Designing a minibinder for holo-[acyl-carrier-protein] synthase

The surface to be covered on bacterial holo-[acyl-carrier-protein] synthase is an exposed beta strand and the helices beside it. An 87-residue minibinder pairs its second strand with that strand through backbone hydrogen bonds and rests its first helix nearby.

Target sequence: MIEIGRVARVLRRHPRRFLERVYTPEEVAFCRGRVPELAARFAAKEAVMKALGTGARSVAWRDIEVLPDRRGKPLVYLYGGAEARAEAIGLHAIDISLSHLADFAVAVVVSAQERREQEHDVARARLVERLRASGRLQ

Starting binder: MSKEEKLAKLIKKEKKLELTLTDEDGNIKVDLVIYMHNPSKKDIKKAIKLLKKVEKFLKKIKKEIDTSYILKDVKKEIKELEKELKR

A model of the two together, with the target as the first chain:
């Protein structure tokens, strides 16, 4: 729980700035200020940053949005720097699960990326020549 | 340092568990983050269980199948509940 207690404490000190900097307006509306929901999404965003291999360098917390679909399954949406990073590493699949208990916020991200596209892709293998003749796609 | 970075640092000082697993090719990753408020040594045991599930999950993920991730989530919750709350 990020400590649900510590998240609550941070929220008390800097409520508006914290919410505006870390969460999208949609996430704030969905969570309705409930600390467990916010904590779970905070853990989720950190896990996504790990999946992108970037930390907080060029990816803002708000560039990662976690909202449920209509069945309640959390979905990950990437914007701005997170979207750009995902594209740069060849991320082509990402999924997430999150949960919160009274004292725990848990996020698990599964992702499929990356330069593998350039190494394992059959088209890339055919272009290993560097010649690029590009027309070699077989 | 921005205020957001200060807030993030404060949050990161909570008890946290994290794990990143990557398949042999570096193509599929599992990233686990657990934050805990006031956990006991029992939550460390839960963390060990989570690690074991993460490894199973990694093995079961043949590619981009996330079926395992949902089951893992449910299993985590069930195991935590069974182990800890039985009391």

Every complex here is modeled and every binding outcome predicted, with nothing measured. Each step makes changes to the running best binder and is judged against it. Residues belong to the binder unless marked as the target's.

1. Does changing glutamate 14 to tryptophan give the target a stronger partner? Prediction: No, a far weaker one. Glu14 sits in a loop without lasting target contact, and with tryptophan the complex cannot be modeled reliably. The contacts offer no explanation.

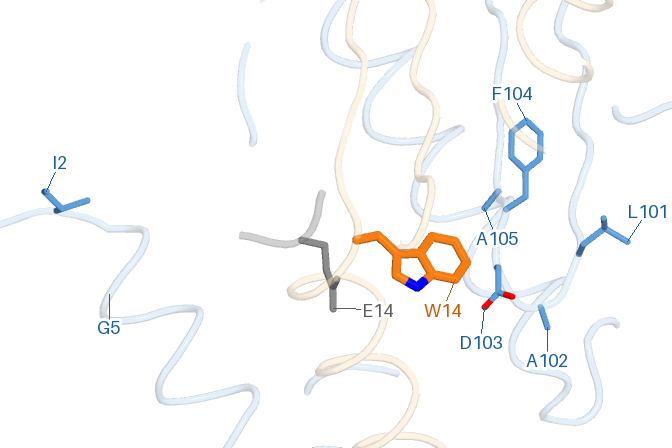
Glutamate 14 to tryptophan, with the old side chain gray, the new one orange, and target residues including Ile2, Asp103 and Phe104 blue. Each close-up shows one of several predicted models, with close polar atoms joined by dashes; only those that persist from model to model count as bonds in the text.

2. What happens to binding on changing lysine 15 to arginine and lysine 16 to tyrosine? Prediction: Binding decreases sharply. In this loop, Lys15 has no regular partner, but Lys16 forms a salt bridge with target Glu46. The variant has no dependable placement. Losing the bridge may contribute, though the changes are not separated.

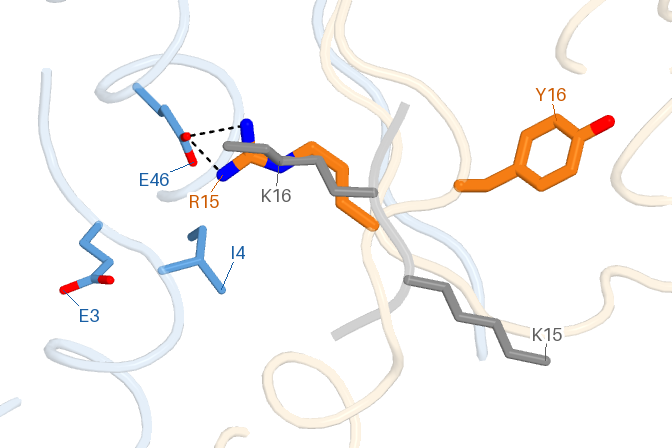
Lysine 15 to arginine and lysine 16 to tyrosine, with target Glu3, Ile4 and Glu46.

3. Up, down, or flat: binding after isoleucine 28 to glycine and methionine 36 to lysine? Prediction: Far down. On the second strand, Ile28 grazes target Val110, Ser111 and Ala112, while Met36 lies against target Phe104. No convincing complex emerges. Flexible glycine may loosen the strand, but either change could be responsible.

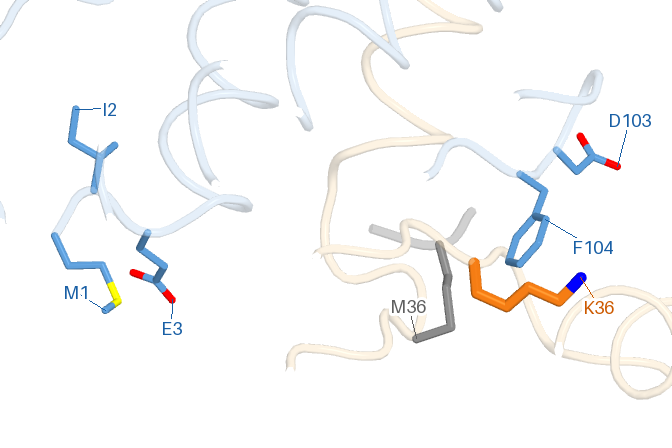
Methionine 36 to lysine, with target residues including Asp103 and Phe104.

4. Does lysine 13 to tryptophan make a stronger partner? Prediction: No, a much weaker one. Loop residue Lys13 makes no consistent target contact, so it is unclear why tryptophan leaves the binder's position uncertain.

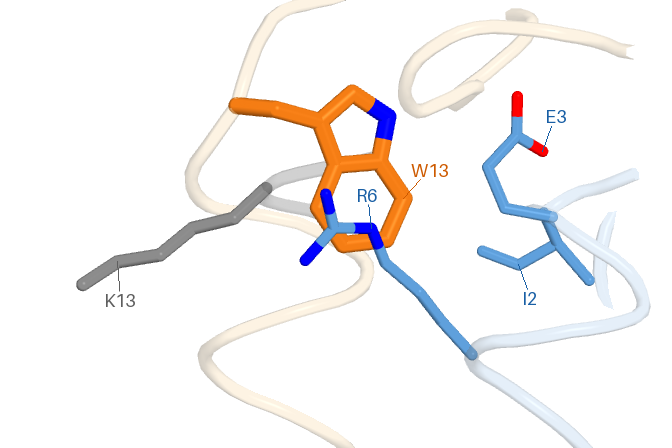
Lysine 13 to tryptophan, overlaid on the earlier pose, with target Ile2, Glu3 and Arg6.

5. How does binding respond to lysine 15 to tyrosine and isoleucine 61 to methionine? Prediction: It decreases greatly. Of these loop residues, Lys15 has no stable contact and Ile61 only brushes target Val110. The variant does not dock reliably, which such sparse contacts cannot explain.

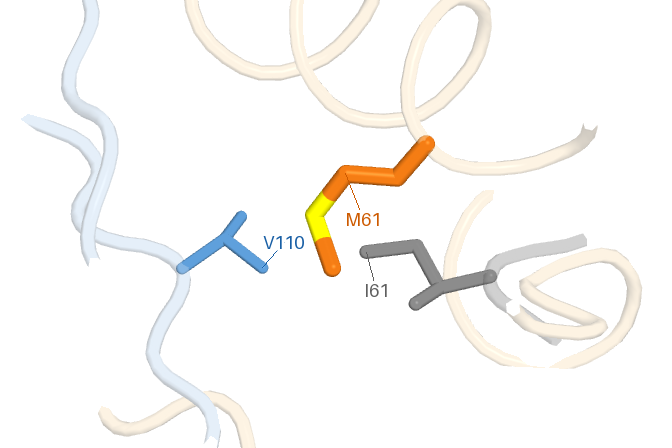
Isoleucine 61 to methionine, overlaid on the earlier pose, with target Val110.

6. Up, down, or flat: binding after lysine 3 to methionine? Prediction: Up. Neither side chain steadily touches the target from this first-helix position. Elsewhere, Val30 gains contact with target Val110 and Ile70 with target Ile96 and Ser97, while Lys46 leaves target Phe104. The benefit appears indirect, perhaps from a shift in seating. This becomes the running best, and Met3 carries forward.

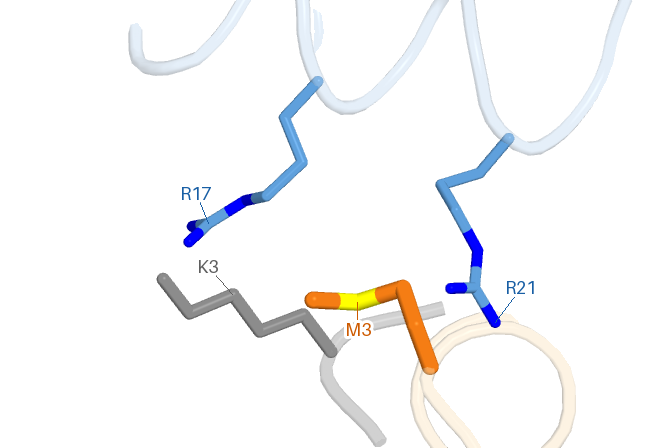
Lysine 3 to methionine, with target Arg17 and Arg21.

7. Does glutamate 5 to tyrosine give a stronger partner than the running best? Prediction: No, a roughly equivalent one. Neither residue engages the target from the first helix. Val33 loses contact with target Lys50 and Tyr35 with target Ile4, apparently at little cost. Glu5 stays.

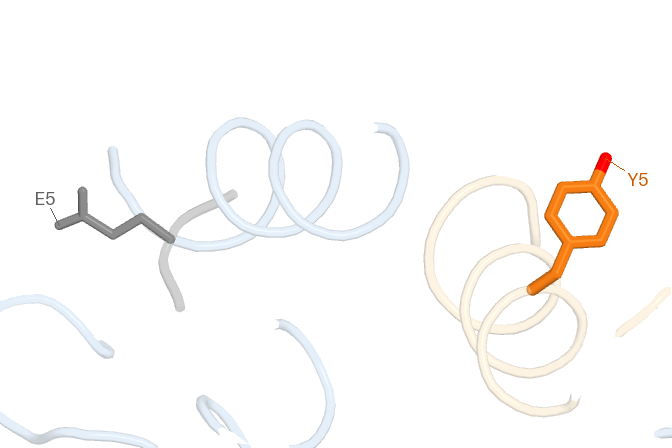
Glutamate 5 to tyrosine, overlaid on the new pose, with no target residue close enough to draw.

8. What happens to binding with asparagine 27 to proline? Prediction: Binding decreases steeply. Loop residue Asn27 shares a backbone hydrogen bond with target Gln113 and leans on target Arg115. The variant yields no trustworthy complex. Proline restricts the backbone and lacks an amide hydrogen, so it may disrupt this pairing.

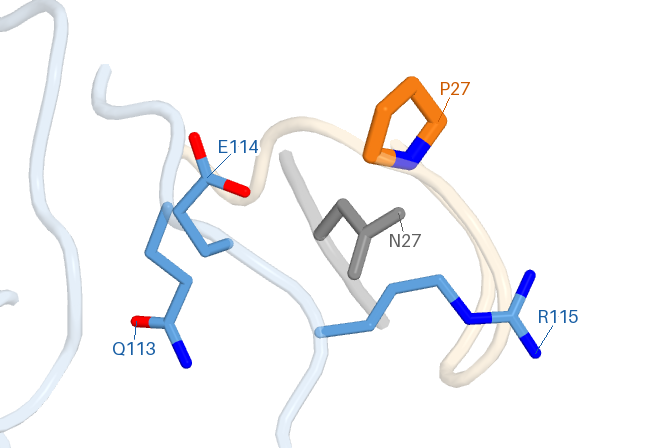
Asparagine 27 to proline, overlaid on the earlier pose, with target Gln113, Glu114 and Arg115.

9. Up, down, or flat: binding after glutamate 5 to lysine and leucine 7 to tyrosine? Prediction: About flat. Position 5 remains off the interface. Leu7 touches target Phe18, and the larger tyrosine also reaches target Val10, His14 and Arg17. Its helix neighbors gain contacts, but Val30 leaves target Val110 and Tyr35 leaves target Ile4. Gains and losses may cancel, and neither change is kept.

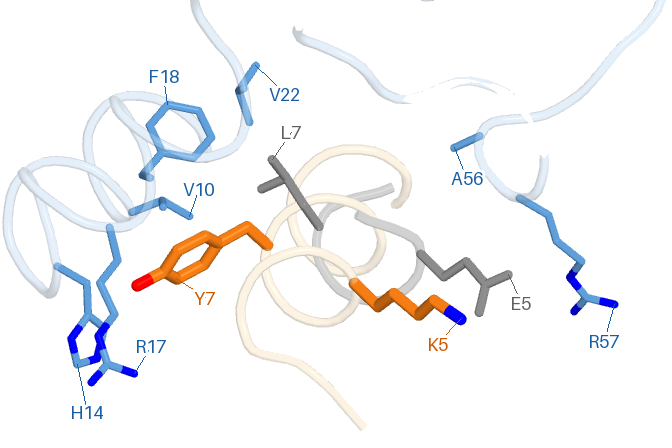
Glutamate 5 to lysine and leucine 7 to tyrosine, with target residues including Val10, His14, Arg17 and Phe18.

10. Does glutamate 5 to leucine make a stronger partner? Prediction: No, a far weaker one. Position 5 still has no steady contact. Val30 parts from target Val110, but step 9 tolerates that loss, so the drop remains unexplained.

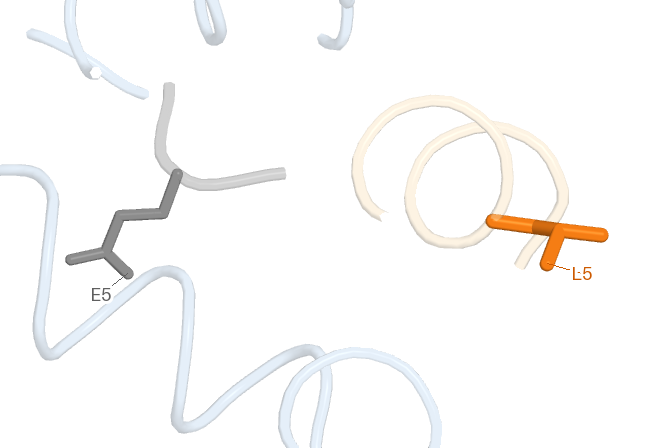
Glutamate 5 to leucine, overlaid on the new pose, with no target residue in drawing range.

11. What do lysine 16 to proline and isoleucine 34 to arginine do to binding? Prediction: Binding decreases greatly. Proline forfeits the salt bridge to target Glu46. On the second strand, arginine still meets target Val106, but brings charge to a nonpolar contact. Val30 also leaves target Val110, and Leu81 leaves target Phe104. Either change could be costly.

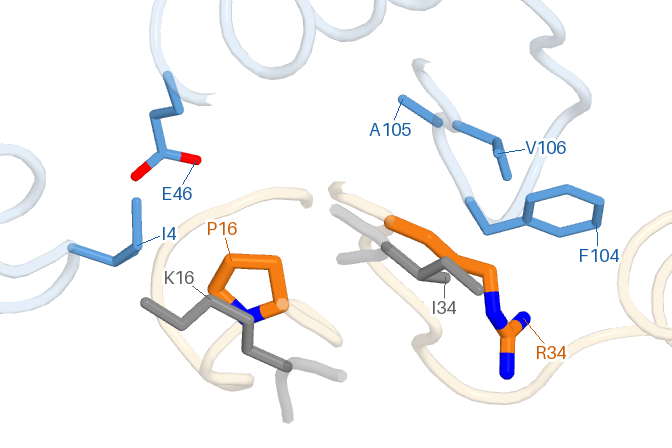
Lysine 16 to proline and isoleucine 34 to arginine, with target residues including Glu46 and Val106.

12. Up, down, or flat: binding after methionine 36 to arginine and isoleucine 65 to valine? Prediction: Essentially flat. Arginine keeps the contact with target Phe104, plausibly through its long carbon chain. In a loop, the smaller valine only skims target Val110 and Ala112, where isoleucine sits snugly. Lys13 gains a salt bridge to target Glu3, perhaps compensating. Neither change is kept.

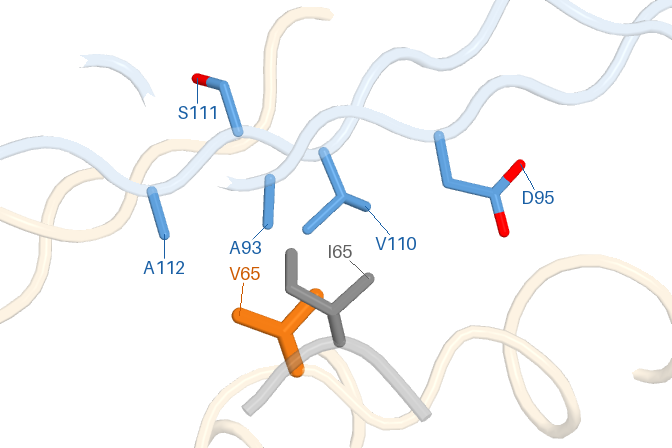
Isoleucine 65 to valine, with target residues including Val110 and Ala112.

13. Do isoleucine 11 to methionine and tyrosine 69 to glutamate give a stronger partner? Prediction: No, a much weaker one. Helical Ile11 rests against target Phe42, and loop residue Tyr69 against target Lys73. The variant cannot be placed with confidence. Losing either the branched side chain or the aromatic ring may matter.

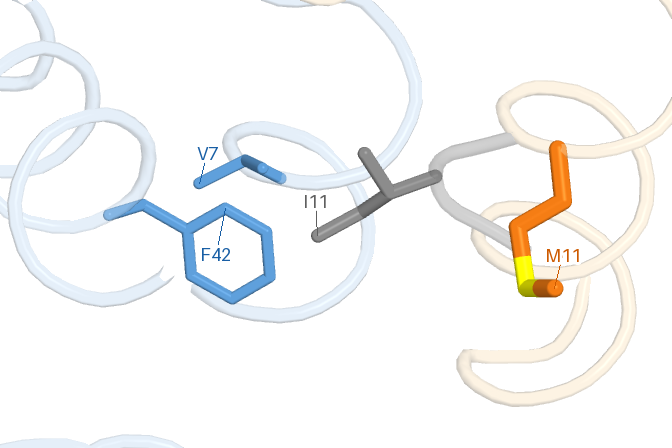
Isoleucine 11 to methionine, overlaid on the earlier pose, with target Val7 and Phe42.

14. What happens to binding with isoleucine 11 to leucine? Prediction: Binding stays about put. Leucine keeps the contact with target Phe42 and adds target Ala39, suggesting that a nonpolar side chain of equal size serves similarly. Ile11 stays.

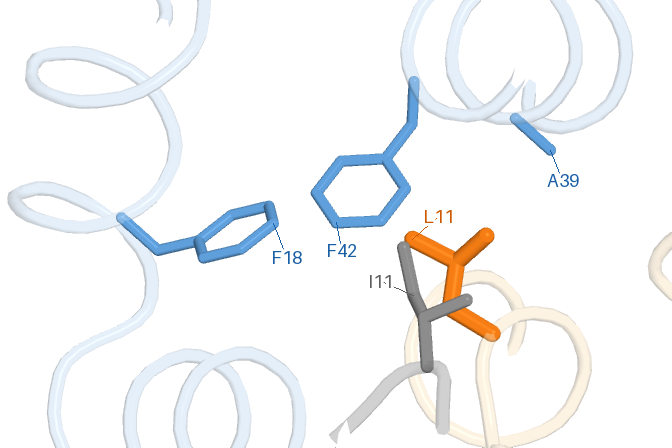
Isoleucine 11 to leucine, overlaid on the new pose, with target Phe18, Ala39 and Phe42.

15. Up, down, or flat: binding after glutamate 14 to threonine and asparagine 27 to leucine? Prediction: Sharply down. Glu14 lacks a steady partner, whereas Asn27 meets target Gln113 and Arg115. No reliable arrangement emerges. Leucine can still make backbone hydrogen bonds, so blame cannot simply fall on position 27.

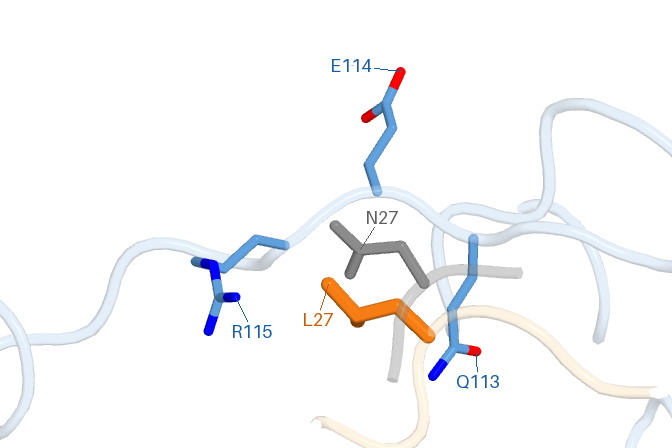
Asparagine 27 to leucine, with target Gln113, Glu114 and Arg115.

16. Do isoleucine 11 to valine and lysine 16 to threonine make a stronger partner? Prediction: No, a far weaker one. The binder's placement becomes uncertain. Valine has less reach toward target Phe42, and threonine cannot form the salt bridge with target Glu46, so both may contribute.

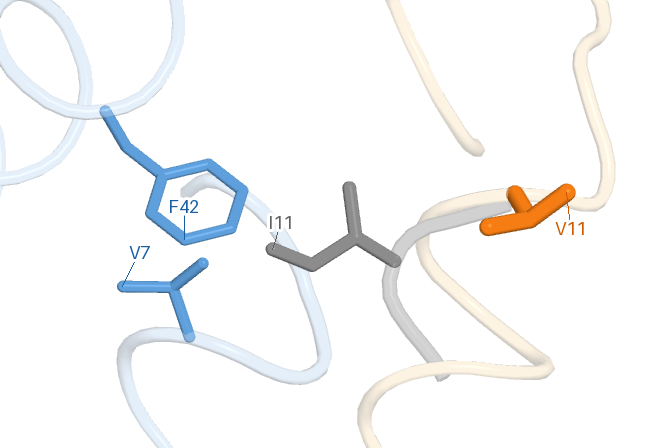
Isoleucine 11 to valine, overlaid on the earlier pose, with target Val7 and Phe42.

17. How does binding respond to glutamate 14 to leucine? Prediction: It decreases steeply. Again no dependable complex emerges, although Glu14 has no lasting target contact. With tryptophan and threonine variants also faring poorly, glutamate may support the loop's shape or charge balance.

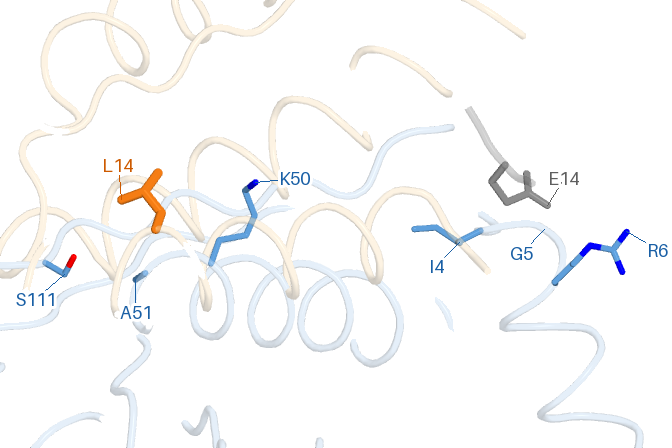
Glutamate 14 to leucine, overlaid on the earlier pose, with target residues including Ile4, Arg6 and Lys50.

18. Up, down, or flat: binding after glutamate 4 to tyrosine and methionine 36 to glutamine? Prediction: Up. Glu4 has no regular partner, but tyrosine reaches from the first helix to nonpolar target Leu11, Pro15 and Leu19. Glutamine preserves contact with target Phe104. Pro39 gains target Asp103, while Val30 leaves target Val110 and Tyr35 leaves target Ile4. Covering a nonpolar patch with a ring plausibly helps, but neither change is tested alone. Both join the running best.

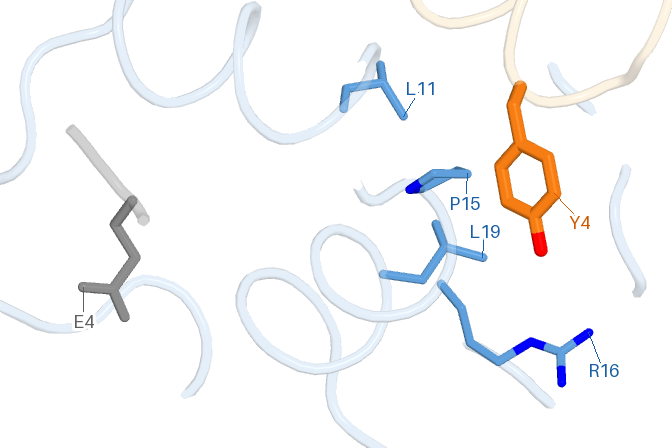
Glutamate 4 to tyrosine, overlaid on the new pose, with target Leu11, Pro15, Arg16 and Leu19.

The best design overall comes from step 18 and combines lysine 3 to methionine, glutamate 4 to tyrosine and methionine 36 to glutamine. Its interface is modeled confidently, and it is predicted to bind far better than the start.

Final binder: MSMYEKLAKLIKKEKKLELTLTDEDGNIKVDLVIYQHNPSKKDIKKAIKLLKKVEKFLKKIKKEIDTSYILKDVKKEIKELEKELKR

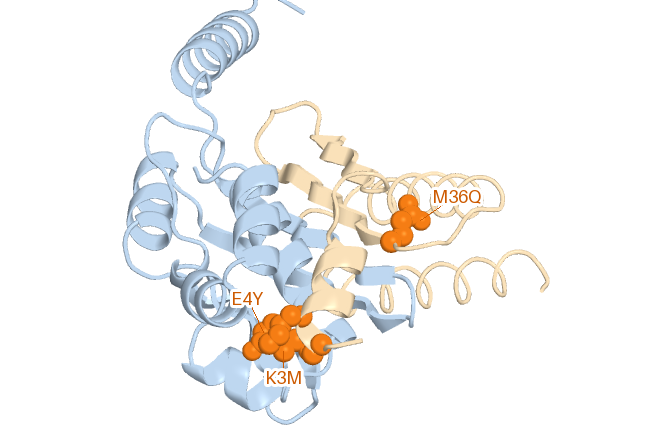
The final complex, with the target pale blue, the binder pale orange, and side chains that differ from the start as orange spheres.

For this target, the predictions favor a paired strand flanked by nonpolar packing. Binder positions 27, 29, 31, 33, 35 and 37 make backbone hydrogen bonds along the target from Gln113 to Asp103. On the first helix, the favored design sets Met3 against target Val35 and Leu38, Tyr4 against target Leu11, Pro15 and Leu19, and Leu7 between these patches. Position 11 suits isoleucine or leucine against target Phe42.

The predictions also favor keeping positive Lys16 opposite target Glu46 and nonpolar Ile34 against target Val106, while position 36 can meet target Phe104 with methionine, glutamine or arginine. Glu18's salt bridge to target Lys50 and Tyr35's hydrogen bond to target Glu46 appear in both the starting and final models, though neither position is varied. The predictions argue against proline at 27, tryptophan at 13, leucine at 5 and replacing Glu14. Cautions against replacing Lys15 or Lys16, glycine at 28 and arginine at 34 are less certain, because they rest on paired changes.